# A Minibinder at a Helical Site Ringed with Charge

A phenylalanine surrounded by charged side chains distinguishes this site on the tetrapyrrole biosynthesis glutamyl-tRNA reductase dimerisation domain-containing protein from unclassified Chloroflexota.

The target sequence: MLSEAIEEIHRGYQMAEDRRQAELRRRAGVRQLDSFLLQVENLIEGRHAAIPESLMDEIMRFVRPVSRKLHRVLSRNVTRDPVRVLDVLFDAQELLRARQPRLAA

The starting design, a 90-residue minibinder: LRRELKRLRREMKRAARALIEKYRRRFRRLERERDDGDEEARREREDALYEANMVALNYHRARFAARELDEETVRRLRAFIERLRRELRR

Predicted starting complex, target first:
């Protein structure tokens, strides 16, 4: 009885901490995604034909935990095509937004 | 209004994809006719690729901005689609 009550309090604290950490990770993910979008936009406006290999690797590492499907699309982008990368980044943005808590409305 | 916004989003996607492909076909054609000593020809190749990439960027900007269901959003989408279609006809 007392042992069960203590465990329930601990679970409640752990759930709240897990939610806080998930929100922090989501916010960090959104900031990183915004940074990638800015970098790709700058490359396009600067008339670069392909995404640099190092940036492509960074984007792939970021996208892998977000969506296996989107990561696969990037891995098949052997020419490092900016259009395909934009498609993926905006789709990833939609996925990260869908994970954001919202009021019932 | 919701039905119209959905229709316009589909039209925008189709038009943007067609225009991107138009510029990409131009780039591939110019690559086959490549003359590295001709700076104007090189600029034309680079311009074709740049234009394709800018269409993609502007499409996503318009898609992102078209989140609100209101008449101004519809008007902006129609204007953007007409711009895409005008470029397709050129």
């Amino acid at each position: 009885m007392l042992s069960e009550a203590i465990e329930e309090i601990h679970r409640g604290y752990q759930m709240a901490e897990d939610r806080r950490q998930a929100e922090l990770r989501r916010r960090a993910g959104v900031r990183q995604l915004d940074s990638f979008l800015l970098q790709v936009e700058n490359l396009i406006e600067g008339r670069h034909a392909a995404i640099p290999e190092s940036l492509m690797d960074e984007i792939m590492r970021f996208v892998r935990p977000v969506s296996r499907k989107l990561h696969r699309v990037l891995s098949r982008n052997v020419t490092r095509d900016p259009v395909r990368v934009l498609d993926v980044l905006f789709d990833a943005q939609e996925l990260l937004r869908a994970r954001q808590p919202r009021l019932a409305a | 209004l919701r039905r119209e916004l959905k229709r316009l989003r589909r039209e925008m996607k189709r038009a943007a994809r067609a225009l991107i492909e138009k510029y990409r076909r131009r780039f591939r054609r110019l690559e086959r006719e490549r003359d590295d000593g001709d700076e104007e020809a090189r600029r034309e190749r680079e311009d074709a690729l740049y234009e394709a990439n800018m269409v993609a960027l502007n499409y996503h900007r318009a898609r992102f901005a078209a989140r609100e269901l209101d008449e101004e959003t519809v008007r902006r989408l129609r204007a953007f689609i007409e711009r895409l279609r005008r470029e397709l006809r050129r």

All structures here, and all verdicts on binding, are computed rather than measured.

That phenylalanine, the target's Phe90, joins Ile44, Val83 and Leu86 in a nonpolar patch with a mostly acidic rim. The binder lays its second helix across this patch. Each step makes one or two swaps in the running best, initially the starting design.

## The charged rim and the central leucine

Step 1 is R24N/L49V. The binder's Arg24, on helix 1, forms a salt bridge with target Asp81, while Leu49, on helix 2, rests against target Ala49. Relative to the running best, the variant is predicted to bind far worse. No reliable pose emerges. Losing the charge and shortening a nonpolar contact may both contribute.

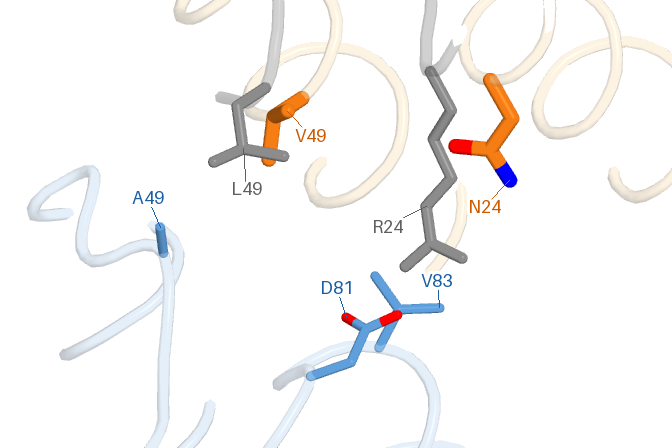
R24N/L49V near target Ala49, Asp81 and Val83, with old side chains gray, new ones orange and target residues blue. The close-ups each come from a single predicted structure, whose polar contacts are dashed; the text goes by what most predictions agree on, which may be fewer bonds.

Step 2, R24M/R63W, replaces the same arginine and helix 2's Arg63, which pairs with target Asp91 and Glu94. Modeling suggests a large loss of affinity. The binder cannot be placed with confidence, perhaps because neither replacement complements the acidic rim.

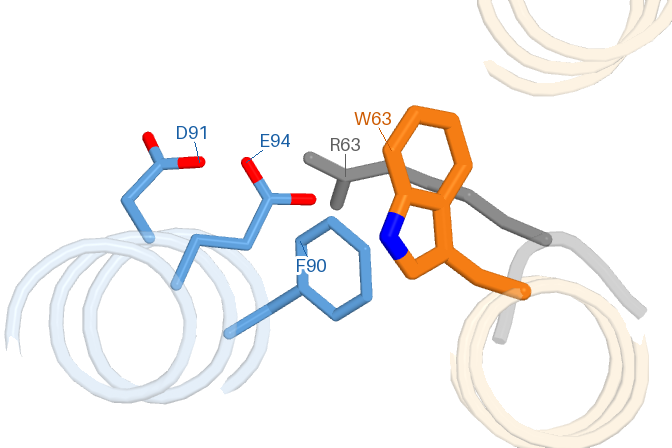
R63W beside target Phe90, Asp91 and Glu94.

Step 3, L57Y/R63N, changes Arg63 again, along with helix 2's Leu57, which lies against target Glu41 and Leu86. In silico, the pair should lower affinity sharply. The pose is uncertain; tyrosine may crowd the leucine's space, and asparagine cannot form salt bridges.

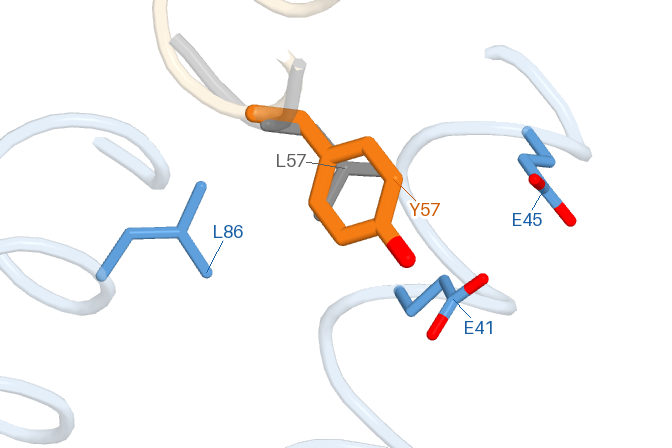
L57Y laid onto the earlier design's pose, with target Glu41, Glu45 and Leu86.

Step 4, R24V/R67K, alters the partner of target Asp81 and a binder loop arginine with no lasting target contact. The variant is predicted to bind worse and is dropped. Val24 makes no steady contact, and Lys67 sits near the like-charged target Arg97. Either could outweigh a new contact between binder Phe64 and target Glu94.

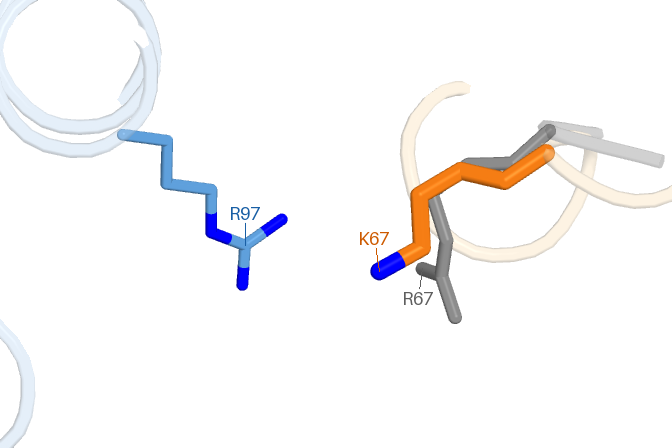
R67K beside target Arg97.

Step 5, R24A, changes only the arginine paired with target Asp81. Relative to the running best, it is expected to bind worse. The bridge disappears, and binder His60 loses its packing against target Leu86. This isolated swap suggests that a positive partner for Asp81 helps seat the binder.

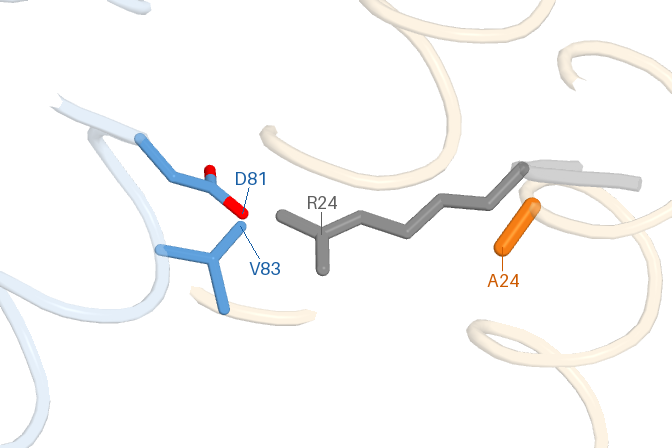
R24A with target Asp81 and Val83.

## The nonpolar patch and its edges

Step 6, R24I/Y50L, replaces that bridging arginine and helix 2's Tyr50, which leans on target Glu45 and Arg47. Modeling suggests that the binder loses much of its affinity. No dependable pose remains. Leucine may be a poor substitute for a flat ring, compounding the missing bridge.

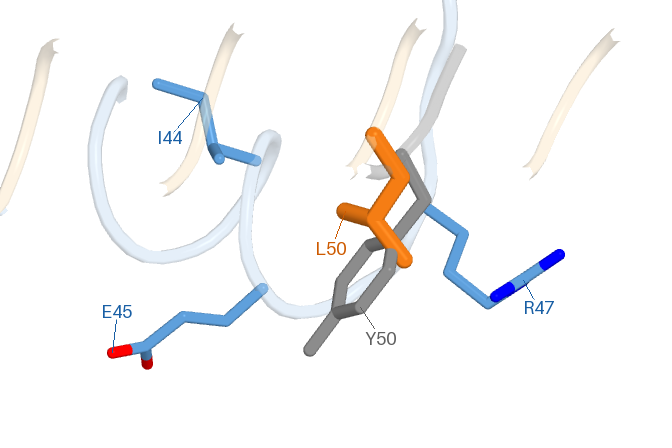
Y50L with target Ile44, Glu45 and Arg47.

Step 7, Y50F/N53R, changes the same tyrosine and helix 2's Asn53, which only grazes target Ile44, His48, Pro82 and Val83. In silico, affinity should fall steeply. There is no trustworthy pose to inspect, but fitting a long, charged arginine here seems more disruptive than removing a hydroxyl.

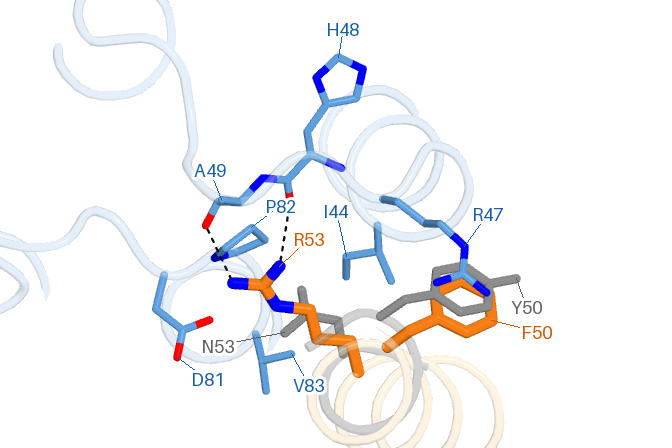
Y50F/N53R among target Ile44, Arg47, His48, Pro82 and Val83.

Step 8, L57G/R67Y, replaces the leucine lying against target Glu41 and Leu86, plus the binder's unengaged loop arginine. The variant is dropped, with far weaker binding predicted. Its placement is unresolved. Glycine removes packing surface and tends to loosen helices, a plausible cause, though the loop swap may contribute.

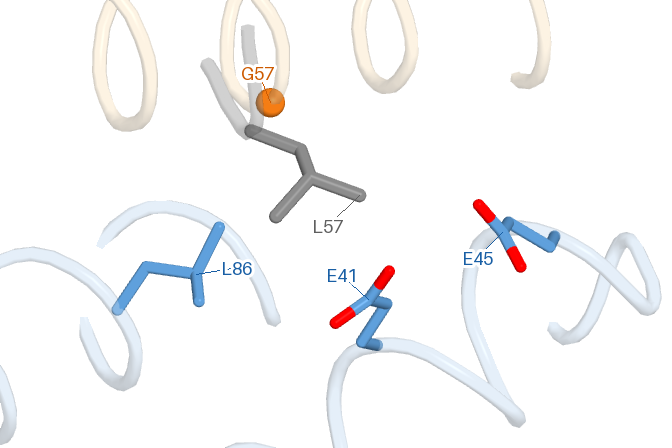
L57G laid onto the earlier design's pose, with target Glu41, Glu45 and Leu86.

Step 9, N53F/A56F, changes the binder's lightly engaged Asn53 and, a turn away, Ala56, which touches target Val83. Relative to the running best, the variant is predicted to bind much worse. No convincing complex forms, possibly because the rings hold helix 2 away from the patch.

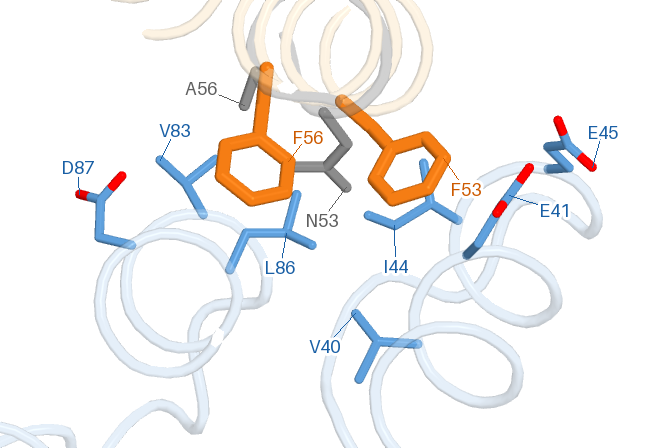
N53F/A56F laid onto the earlier design's pose, near target Ile44, Val83, Leu86 and Asp87.

Step 10, N53D/A56K, puts charges at those same positions facing target Val83. Modeling suggests another large loss of affinity. The pose is again unreliable; drawing charged groups out of water against nonpolar surface may be too costly.

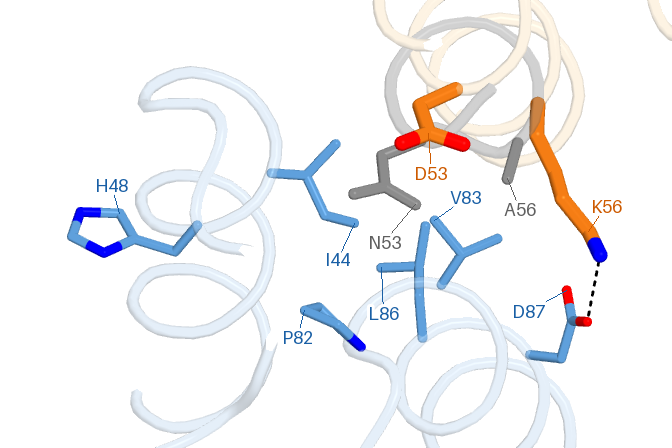
N53D/A56K near target Ile44, His48, Val83 and Asp87.

## Around the target's Asp81

Step 11, I20V/R24I, changes helix 1 at Ile20, which has no persistent target contact, and Arg24, the partner of target Asp81. In silico, this should lower affinity. Neither new residue engages the target, and binder His60 again slips off target Leu86. The resemblance to R24A points to the lost bridge.

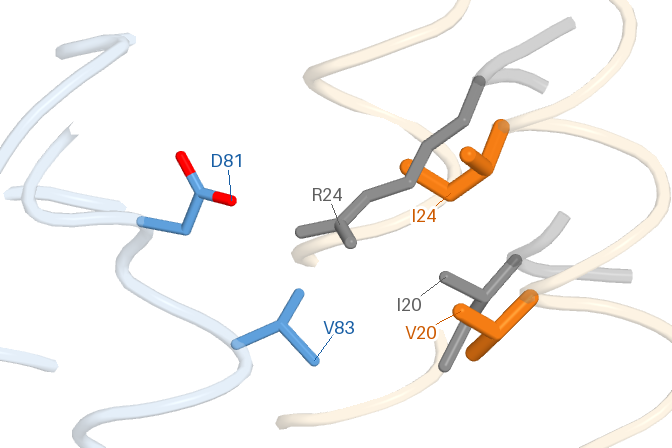
I20V/R24I with target Asp81 and Val83.

Step 12, A52R, replaces a helix 2 alanine that makes no steady target contact. The variant is a keeper, predicted to bind better, and becomes the running best. Arg52 pairs with target Asp81 and lies against target Val83. Meanwhile, binder Arg24 gives up its bridge, and binder His60 stops packing against target Asp87 but keeps their hydrogen bond. The gain plausibly comes from one side chain supplying both charge pairing and nonpolar contact.

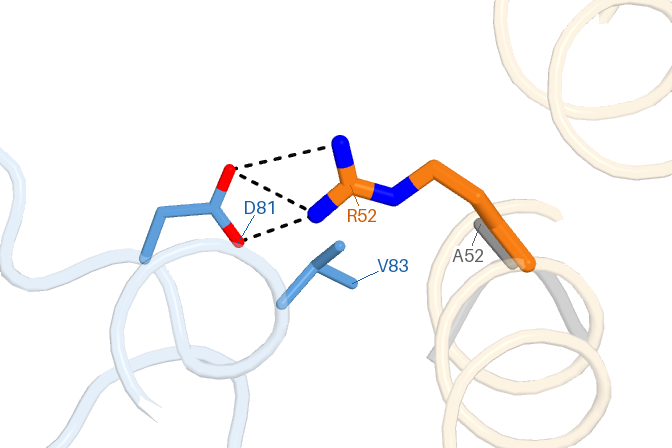
A52R with target Asp81 and Val83.

## The flanks of the interface

Step 13 is F27Y/F64E. Phe27, on helix 1, has no stable target contact, whereas Phe64, on helix 2, now rests against target Phe90, Gln93 and Arg97. Relative to the running best, the variant is expected to bind better, and both swaps are carried forward. Tyr27 remains unengaged. Glu64 forms a salt bridge with target Arg97 despite lying near the like-charged Glu94. That bridge may explain the gain, although neither swap is tested alone.

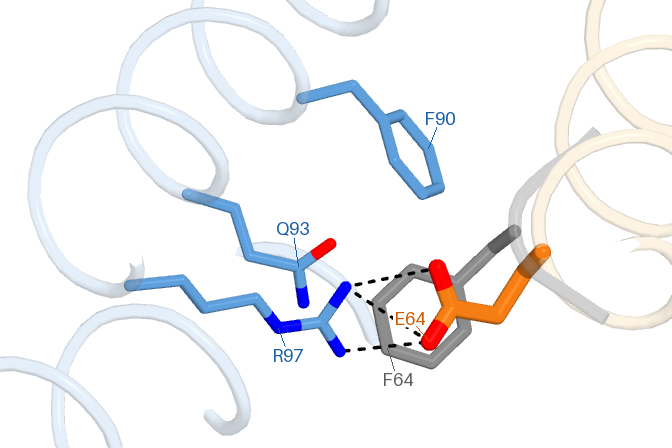
F64E with target Phe90, Gln93 and Arg97.

Step 14, Y50F/E64A, changes the ring against target Glu45 and Arg47 and the new partner of target Arg97. Modeling suggests that affinity is roughly retained, and the running best stands. Phe50 keeps the ring's contacts, while Ala64 merely brushes target Phe90. Relief from repulsion by target Glu94 may offset the lost bridge.

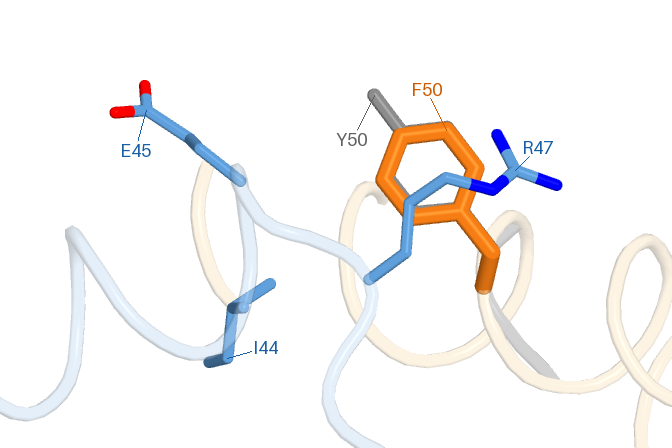
Y50F with target Ile44, Glu45 and Arg47.

Step 15, Y50F/V74A, repeats the ring swap and trims a helix 3 valine with no regular target contact. In silico, this should leave affinity about the same, and neither swap is kept. Phe50 again meets target Glu45 and Arg47, and Ala74 stays unengaged. The tyrosine hydroxyl appears dispensable, which casts further suspicion on N53R in step 7.

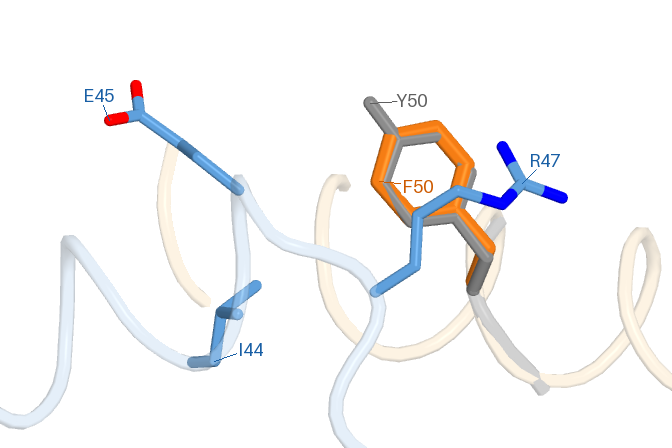
Y50F beside target Ile44, Glu45 and Arg47.

Step 16, R24E/L69D, changes the binder's Arg24, now without a target partner, and Leu69, a loop residue that also lacks one. The variant is predicted to bind better and becomes the running best. Neither acid steadily touches the target, though binder Glu64 gains packing against target Phe90. The contacts do not clearly explain the result. Position 24 is probably free to change because binder Arg52 now serves target Asp81.

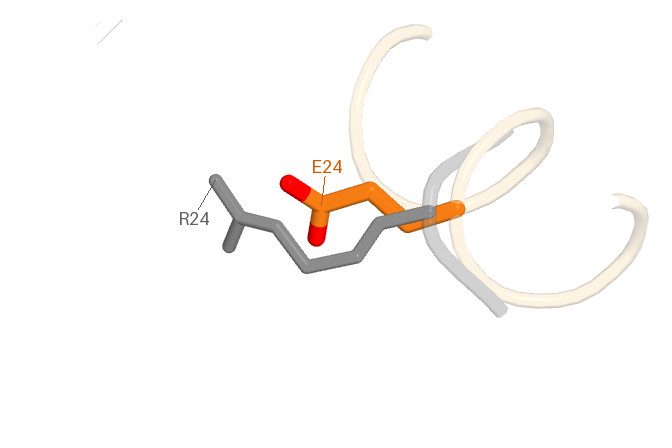
R24E, with no target residue close enough to be drawn.

Step 17 is H60Y/E64D, both on helix 2. His60 lies against target Leu86 and Phe90 and hydrogen-bonds to Asp87; Glu64 touches target Phe90 and pairs with Arg97, close to Glu94. Relative to the running best, the variant is predicted to bind about the same and is not adopted. Tyr60 reproduces the histidine's contacts, while the shorter Asp64 loses steady contact. As with alanine there, attraction and repulsion may disappear together.

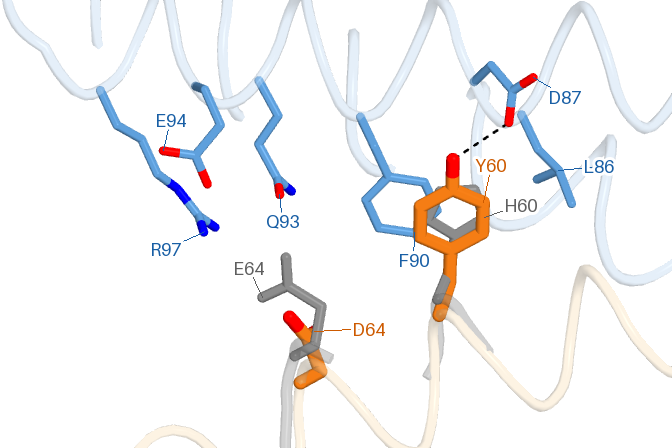
H60Y/E64D with target Leu86, Asp87, Phe90, Glu94 and Arg97.

## The whole interface

The overall best is the design from step 16, carrying R24E/F27Y/A52R/F64E/L69D. It is predicted to bind far better than the start, with a confidently modeled interface.

Its sequence: LRRELKRLRREMKRAARALIEKYERRYRRLERERDDGDEEARREREDALYERNMVALNYHRAREAAREDDEETVRRLRAFIERLRRELRR

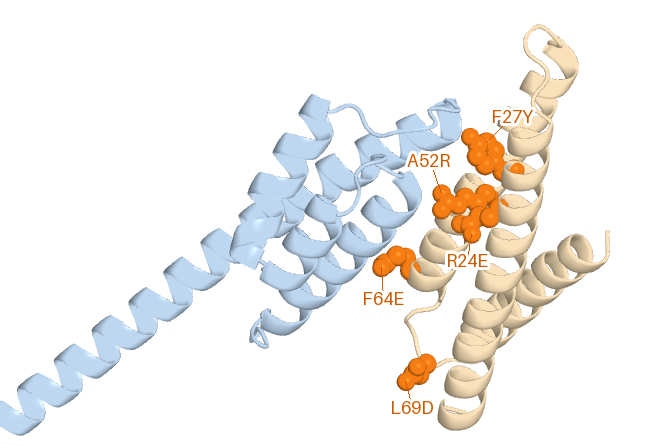
The final complex, with the target pale blue, the binder pale orange and side chains that differ from the start as orange spheres.

The predictions favor a binder whose second helix carries the interface. At its center, Met54 and Leu57 cover target Ile44, with Leu57 also reaching Leu86, while compact Asn53 and Ala56 fit against target Val83. Rings suit the flanks: tyrosine or phenylalanine at binder position 50, and at position 60 a histidine or tyrosine that can both lie against target Phe90 and hydrogen-bond to Asp87.

Around this center, the models favor complementary charges. The binder's Asp47 meets target Arg47, its Arg61 meets target Glu41 and Glu45, and its Arg67 meets target Glu94. A positive partner for target Asp81 appears especially useful, best supplied by arginine at position 52. Binder position 64, facing mixed charges, seems more forgiving.

The changes to avoid, on these predictions, are leaving target Asp81 unpaired, putting bulk or charge at binder positions 53 and 56, replacing Leu57 with glycine or tyrosine, and removing the ring at 50 or the arginine at 63. Only the first warning rests on an isolated swap; the others are inferred from paired swaps in the starting design.